# Side-chain changes in a nanobody designed against a DUF2267 protein

A lone arginine stands out among the acidic and nonpolar residues of a mostly helical surface on the target, a DUF2267 domain-containing protein from Nostocales. The binder designed against it was a 125-residue nanobody (VHH). All structures and outcomes described here were computed, and none was measured.

Target sequence: MEYEQFLDAASQLPFIPDRETADAAVKAVLGILASKLDEEQAHQLTDNLPEPLNYQRLHSHQARKLPISADEYIAVICEQFKLDDIQASELIQETLRVTKEAVKDKIQELTSRLPADWSALIEAA

Starting nanobody: QVQLVESGGGSVQAGGSLRLSCAASGSRLSRYIFGWFRQAPGKEREGVAALIAATGSTYYADSVKGRFTVSLDNAKNTVYLQMNSLKPEDTALYYCAARLLFLSPRLESEKFHYWGQGTQVTVSA

Computed backbone of the complex, before any changes:
Amino acid sequence: MEYEQFLDAASQLPFIPDRETADAAVKAVLGILASKLDEEQAHQLTDNLPEPLNYQRLHSHQARKLPISADEYIAVICEQFKLDDIQASELIQETLRVTKEAVKDKIQELTSRLPADWSALIEAA
Amino acid sequence: QVQLVESGGGSVQAGGSLRLSCAASGSRLSRYIFGWFRQAPGKEREGVAALIAATGSTYYADSVKGRFTVSLDNAKNTVYLQMNSLKPEDTALYYCAARLLFLSPRLESEKFHYWGQGTQVTVSA
């Protein structure tokens, strides 16, 4: 799986204006996901992802202090990229779809310790 | 993007049954929450039932619990509302609706982005 596939998926969305925005969006979506995971699961995720999607870039110490729901995930993306909730949902769902392709059958283990709203969001992608 | 077309409305006497159908078309229907809403003359639109396509989880308004059942036929991409033990107060225009976001199974109409045209249900005493 190449990083260009993540950028291509995000760039196909009509509200993503350029590759620089697609790059920022993919990193934001996956950075929040990685921050919900414990250290072991975050490594499991990033070990299956292409550069620049590595553990050091995606796993934020500070985000783990504040529990964030799947609704709040969408709200953060809305605010950061000036999107409405439909657009933010589409961006998150497309990025997660490509992520599931990259991690394949390991997705079940990755989501096993997540709250039900997060697990369902990822399963729906 | 999803398109929704309701059918199955009609007139029935109190105590009777009807099944409404909502044919859904579009890509990646597993990403959607489908809802049934209704609006009686002079009243605000209210949520009746919801189904999370990815998990099969359902949610019902208190006024219809035990009488109404929402289901999804994945092979036909059709959402059903089975309405049993109908009462005159169930008389309304019924709408199928969809949203992308997997969240709390709340029946808030302002959160749903895609709507069908509606189908009339009339329950006579």
């Amino acid at each position: 799986m190449e990083y260009e596939q993540f950028l291509d998926a995000a760039s196909q969305l009509p509200f993503i204006p350029d590759r620089e925005t697609a790059d920022a969006a993919v990193k934001a979506v996956l950075g929040i996901l990685a921050s919900k995971l414990d250290e072991e699961q975050a490594h499991q995720l990033t070990d299956n992802l292409p550069e620049p999607l590595n553990y050091q870039r995606l796993h934020s110490h500070q985000a783990r202090k504040l529990p964030i729901s799947a609704d709040e995930y969408i709200a953060v993306i809305c605010e950061q990229f000036k999107l409405d909730d439909i657009q933010a949902s589409e961006l998150i769902q497309e990025t997660l779809r490509v992520t599931k392709e990259a991690v394949k059958d390991k997705i079940q283990e990755l989501t096993s310790r997540l709250p039900a709203d997060w697990s369902a969001l990822i399963e729906a992608a | 993007q999803v398109q929704l077309v309701e059918s199955g409305g009609g007139s029935v006497q109190a105590g009777g049954s009807l099944r409404l159908s909502c044919a859904a078309s579009g890509s990646r229907l597993s990403r959607y929450i489908f809802g049934w809403f209704r609006q009686a003359p002079g009243k605000e639109r209210e949520g009746v039932a919801a189904l999370i396509a990815a998990t099969g989880s359902t949610y019902y308004a208190d006024s219809v619990k035990g009488r109404f059942t929402v289901s999804l036929d994945n092979a036909k991409n059709t959402v059903y509302l089975q309405m049993n033990s109908l009462k005159p107060e169930d008389t309304a225009l019924y709408y199928c609706a969809a949203r992308l976001l997997f969240l709390s199974p709340r029946l808030e109409s302002e959160k749903f982005h895609y709507w069908g045209q509606g189908t009339q249900v009339t329950v006579s005493a």

Residues are numbered sequentially along each chain, without an antibody numbering scheme. Each variant was made from the best design so far and compared with it. The starting design could not be placed reliably on the target.

## 1. F102Q

The first change replaced the aromatic Phe102 in the binder's CDR3, which had no established contacts, with a polar glutamine. Computed binding went down, and the change was dropped. The placement remained uncertain, so no particular interaction could account for the decline.

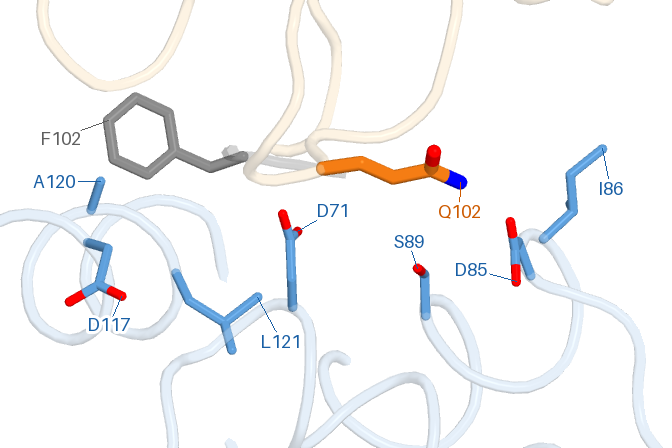
F102Q near target Asp71, Ser89 and Leu121, with the old side chain gray, the new one orange and target residues blue. Throughout, dashed lines are the polar contacts of just the one model drawn; only those that persist from model to model count as bonds in the text.

## 2. R31Q

Arg31 in the binder's CDR1, also without known partners, became glutamine, which can hydrogen bond but carries no charge. This was predicted to impair binding, and arginine stayed. No dependable pose emerged, although losing a positive charge could be unfavorable against an acidic surface.

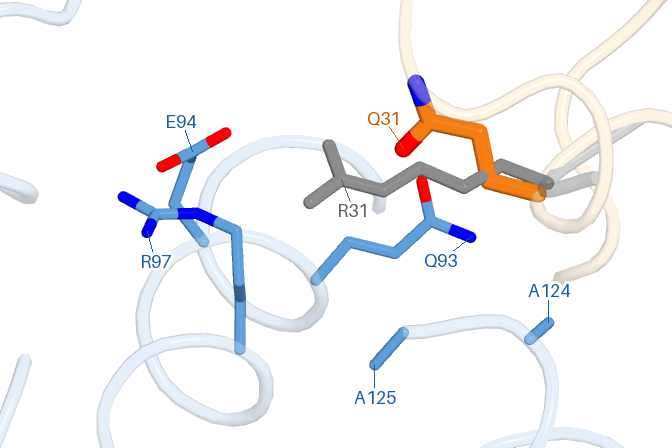
R31Q with target Gln93, Glu94 and Arg97.

## 3. A54G

Ala54 in the binder's CDR2 had no assignable contacts and was reduced to glycine. Computed binding fell, so alanine was retained. Glycine removes a methyl group and loosens the backbone, and either might have mattered, but the complex was too uncertain to tell.

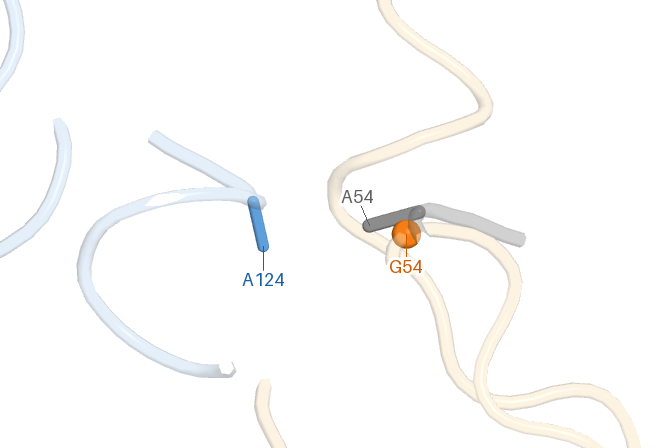
A54G beside target Ala124.

## 4. R31W

The binder's Arg31, its partners still undefined, was exchanged for a large, neutral tryptophan. The change was predicted to weaken binding and was discarded. The nanobody again lacked a settled position. Since neither a polar nor an aromatic residue had matched arginine, its charge or shape appeared useful.

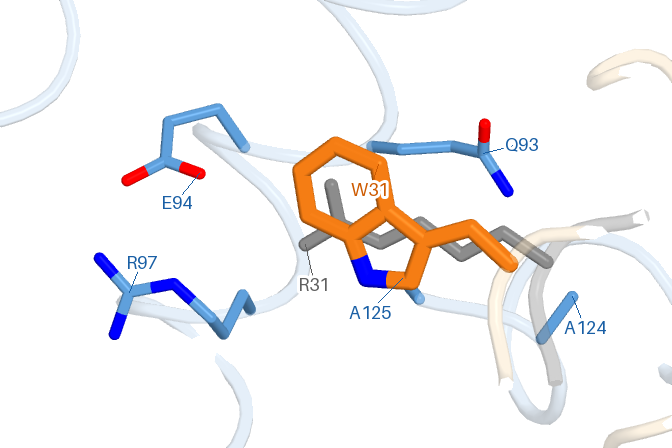
R31W with target Gln93, Glu94, Arg97 and Ala124.

## 5. L103I

Leu103 in the binder's CDR3, whose contacts were likewise unresolved, was changed to its isomer isoleucine. Computed binding stayed about level, and the starting sequence remained the best design so far. Moving the branch point preserved size and hydrophobicity and left the pose uncertain.

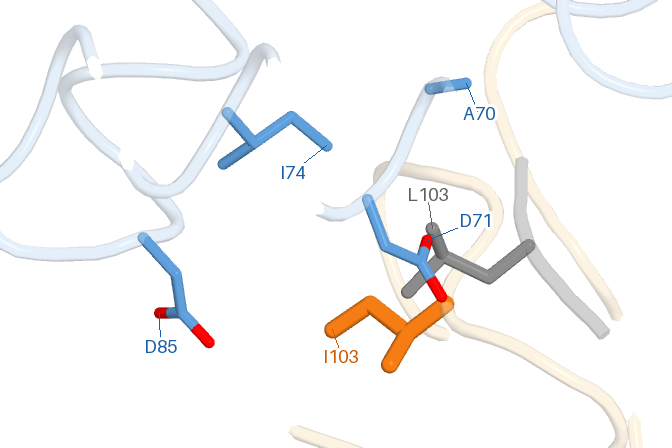
L103I near target Ala70, Asp71 and Ile74.

## 6. S30R

The small Ser30 in the binder's CDR1, which had no defined partner, was replaced by arginine. Computed binding went up, and this variant became the best design so far.

The nanobody now had a credible pose, in which its Arg30 grazed Glu123, Ala124 and Ala125 at the target's C terminus. A long, positive side chain plausibly suited this acidic end of the target, although such light contact did not fully explain the gain.

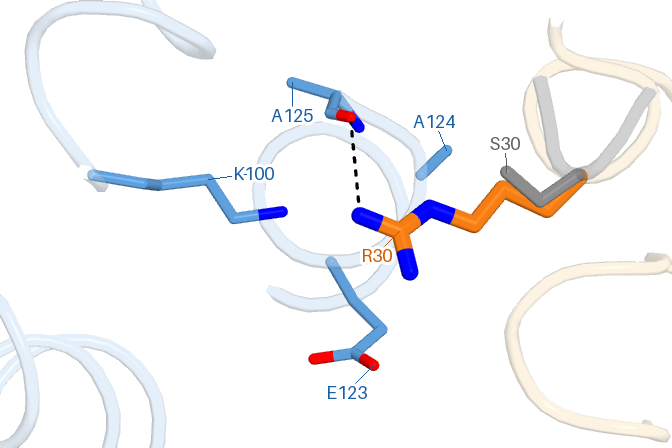
S30R with target Glu123, Ala124 and Ala125.

## 7. L100Y

Leu100 in the binder's CDR3 rested against target Ile86 and Ser89 and was changed to tyrosine. Predicted binding was essentially unchanged, and leucine was kept. The tyrosine preserved both contacts and also reached target Glu90, without hydrogen bonding to it. The position evidently had room for a ring, but the extra packing brought no clear benefit.

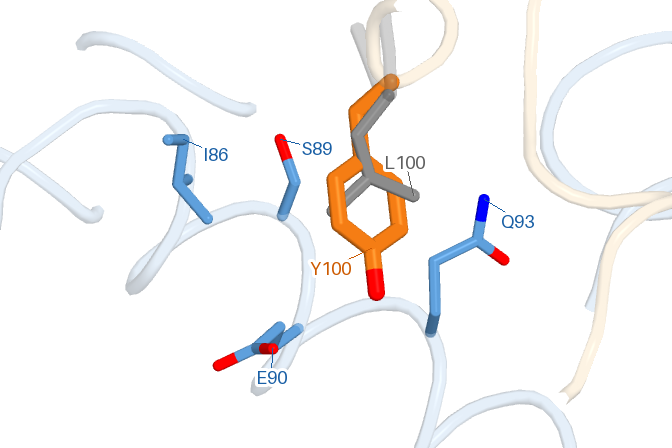
L100Y with target Ile86, Ser89 and Glu90.

## 8. H113W

His113 in the binder's CDR3 lay against target Ile86 and was enlarged to tryptophan. Computed binding dropped sharply, and the change was rejected. The model no longer placed the nanobody with confidence. The larger ring system may have crowded the target around Ile86, or lacked a polar interaction available to histidine.

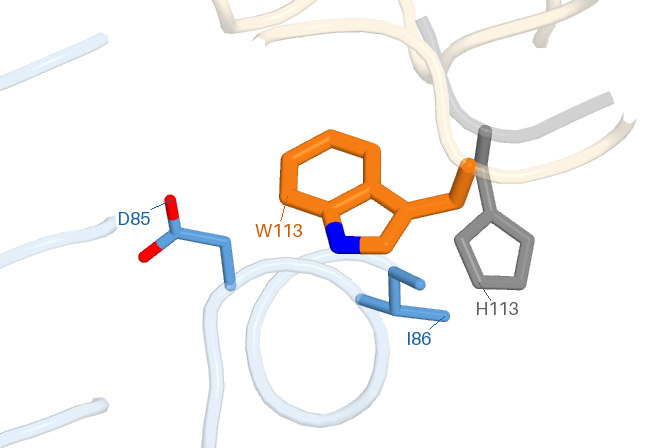
H113W beside target Asp85 and Ile86.

## 9. R31Y+L100T+S104N

Three binder residues changed together. Arg31 in CDR1 had packed against target Gln93 and formed a salt bridge with Glu94, close to the like-charged Arg97. In CDR3, Leu100 had contacted target Ile86 and Ser89, while Ser104 had brushed Asp71.

The combination was predicted to impair binding severely and was not carried forward. No reliable pose survived. Tyrosine could not maintain the salt bridge and threonine offered less nonpolar surface than leucine, but the loss could not be assigned to any one change.

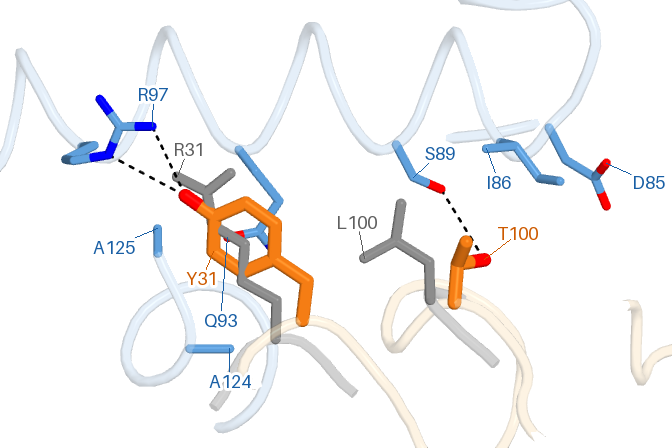
R31Y+L100T with target Ile86, Ser89, Gln93 and Arg97.

## 10. R28Q+T55S+L103R

This variant altered all three binding loops. The binder's Arg28 in CDR1 had formed a salt bridge with target Glu94 near Arg97, its Thr55 in CDR2 had packed against Ala120, and its Leu103 had lightly touched Asp71.

Computed binding went down steeply, and all three changes were discarded. The pose became uncertain. Removing the charge at 28, trimming a methyl group at 55 or adding a charge at 103 could each have contributed. Any attraction between the new arginine and target Asp71 was apparently insufficient to compensate.

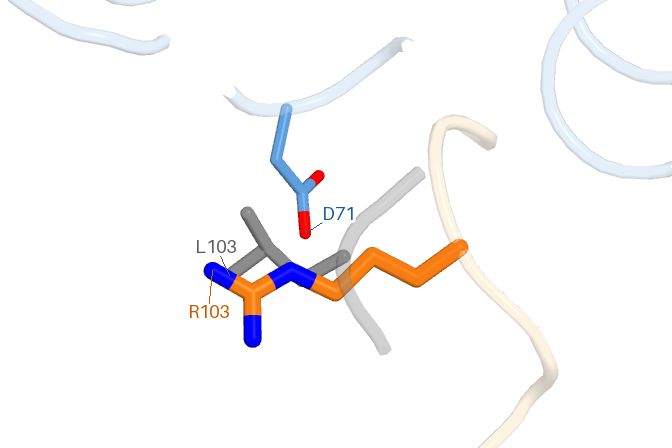
The L103R change beside target Asp71.

## 11. F102I

In the best design so far, the binder's Phe102 packed against target Ala120 and Leu121. Replacing it with isoleucine was predicted to impair binding, so phenylalanine stayed. The variant had no dependable placement. Isoleucine is hydrophobic but smaller and branched near the backbone, which suggested that hydrophobicity alone was not enough here.

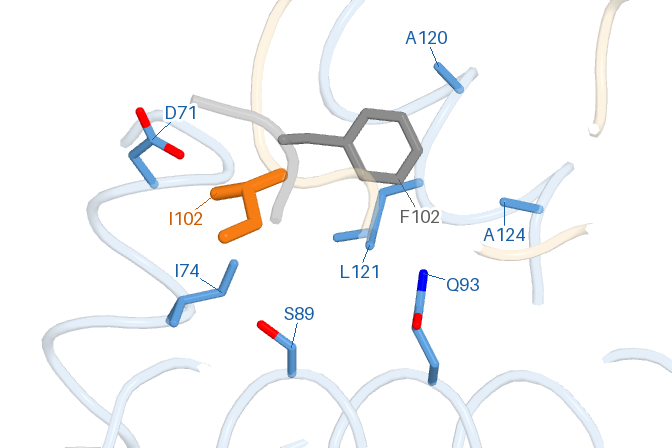
F102I with target Ile74, Ala120 and Leu121.

## 12. F102V

The same binder phenylalanine, lying against target Ala120 and Leu121, was next changed to valine. Computed binding declined, and the change was set aside. The pose was again unresolved. Taken with the glutamine and isoleucine variants, this pointed to a preference for a large aromatic side chain at 102.

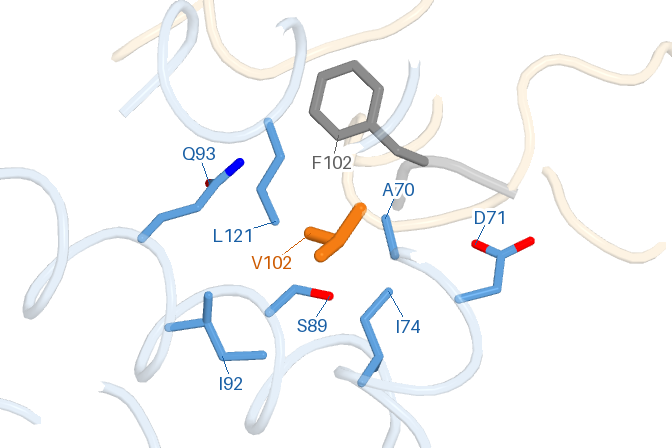
F102V with target Asp71, Ile74 and Leu121.

## 13. A54V+L100Y+F102W

Three binder side chains were enlarged at once. Ala54 had contacted target Ala124, Leu100 had contacted Ile86 and Ser89, and Phe102 had contacted Ala120 and Leu121. Together the changes were predicted to improve binding, and all three entered the best design so far.

The binder's Val54 spread across target Ala120, Glu123 and Ala124. Its Tyr100 kept the leucine's contacts and both packed against and hydrogen bonded to target Glu90. Its Trp102 left the phenylalanine's partners and made slight contact with target Asp71 and Ile74. Elsewhere, binder Arg31 gained contact with target Ala124, while binder Thr55 lost Ala120.

Broader packing and the new hydrogen bond may both have helped, but no single change could be credited. L100Y alone had been neutral, so any benefit from it probably depended on the accompanying changes.

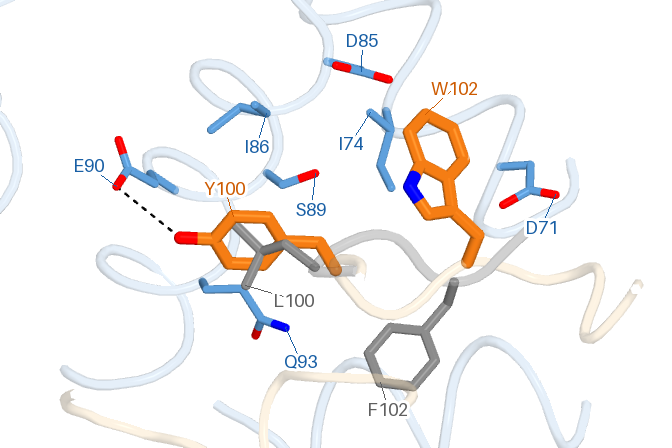
L100Y+F102W with target Asp71, Ile74, Ile86, Ser89 and Glu90.

## 14. L103F

The binder's Leu103, which now packed against target Asp71 and shared a backbone hydrogen bond with it, was changed to phenylalanine. Computed binding rose substantially, making this the best design so far.

Phe103 kept those interactions and extended its packing to target Ala70, Asp117 and Ala120. Binder Trp102 also gained a hydrogen bond to target Asp71, and binder Arg99 formed a salt bridge with Asp85, although binder Arg30 lost contact with Ala124. The flat ring probably covered the small alanine side chains better than leucine could and helped seat the whole CDR3. That reading agreed with the neutral result for isoleucine, which had added no bulk.

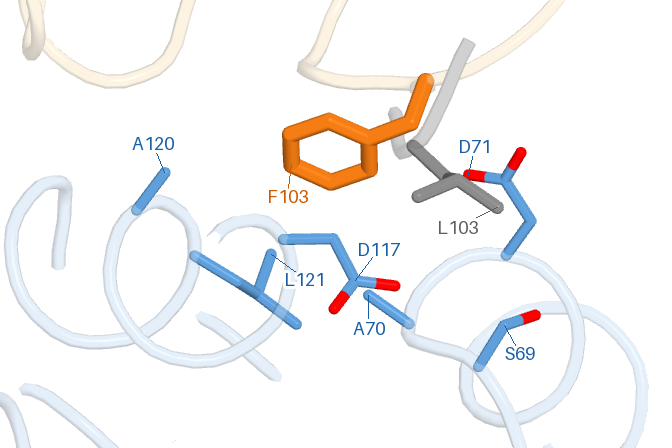
L103F with target Ala70, Asp71, Asp117 and Ala120.

## 15. Y100F

The binder's Tyr100 packed against target Ile86, Ser89 and Glu90 and hydrogen bonded to Glu90. Phenylalanine removed only its hydroxyl group. This was predicted to impair binding, and tyrosine was retained.

The ring kept its packing partners, and binder Arg30 regained target Ala124, but the hydrogen bond was gone. The hydroxyl therefore seemed valuable when it engaged target Glu90, which it had not done in the neutral L100Y variant.

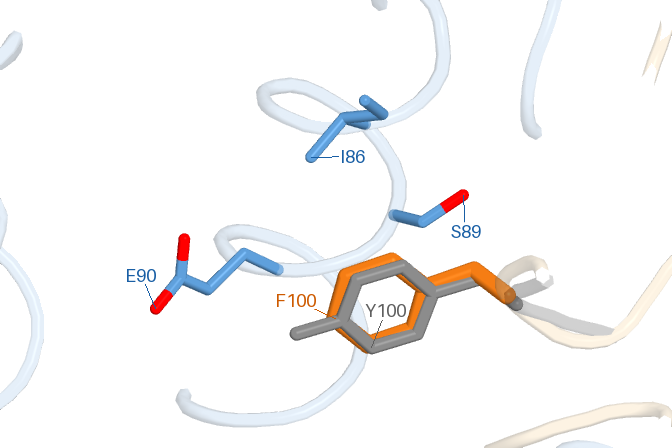
Y100F with target Ile86, Ser89 and Glu90.

## 16. R31K

The binder's Arg31 packed against target Gln93 and Ala124 and formed a salt bridge with Glu94, near Arg97. It was replaced by lysine, which preserved the charge. Computed binding went down, and arginine stayed.

Lys31 retained only the contact with target Gln93, and binder Arg28 also lost its salt bridge with Glu94. Binder Arg30 gained packing against target Ala124 and hydrogen bonds to the backbone of Ala124 and Ala125, but these did not compensate. Since glutamine and tryptophan had also fared worse, the position probably needed the reach and broad guanidinium group of arginine as well as its charge.

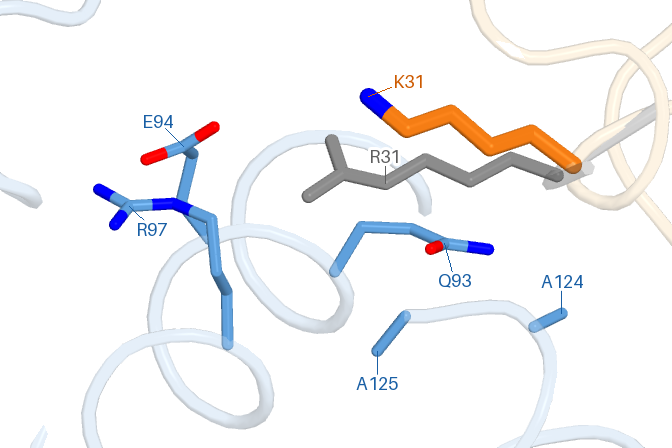
R31K with target Gln93, Glu94, Arg97 and Ala124.

## What the target wants from a binder

The best design overall was variant 14, carrying S30R+A54V+L100Y+F102W+L103F. Its computed binding was far above that of the starting nanobody, and its interface was predicted with confidence.

Final nanobody: QVQLVESGGGSVQAGGSLRLSCAASGSRLRRYIFGWFRQAPGKEREGVAALIAVTGSTYYADSVKGRFTVSLDNAKNTVYLQMNSLKPEDTALYYCAARYLWFSPRLESEKFHYWGQGTQVTVSA

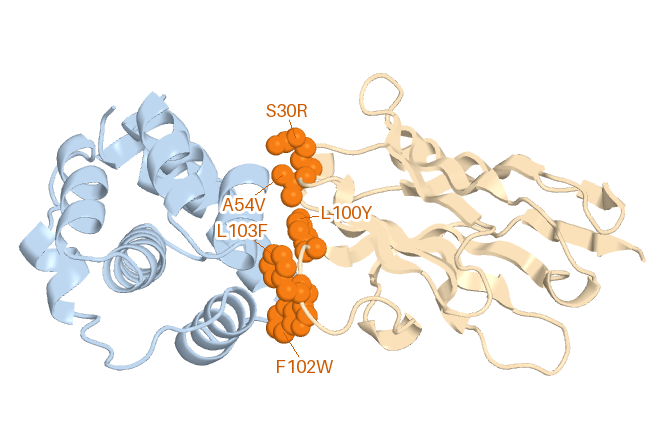
The whole final complex, with the target pale blue, the binder pale orange and side chains that differ from the start as orange spheres.

The predictions favored an aromatic CDR3 that combined packing with hydrogen bonds. Phenylalanine at binder position 103 gave the largest gain, covering target Ala70, Asp71, Asp117 and Ala120. Tyrosine at 100 lay against target Ile86 and Ser89 and bonded to Glu90. Tryptophan at 102, never tested alone, packed against target Ile74 and bonded to Asp71, which also engaged the binder's backbone at 103 and 104. Binder Leu101 and Val54 added nonpolar contact around target Ala120, Leu121 and Ala124.

Around this core, the predictions favored arginines facing the target's acidic residues. Binder Arg28 and Arg31 paired with target Glu94 despite the nearby Arg97, binder Arg30 with Glu123, and binder Arg99 with Asp85. Binder His113 hydrogen bonded to target Asp85 and packed against Ile86.

The predictions argued against replacing the binder's Arg31, even with lysine, and against smaller, nonaromatic residues at 102, glycine at 54, tryptophan at 113 or removal of the Tyr100 hydroxyl.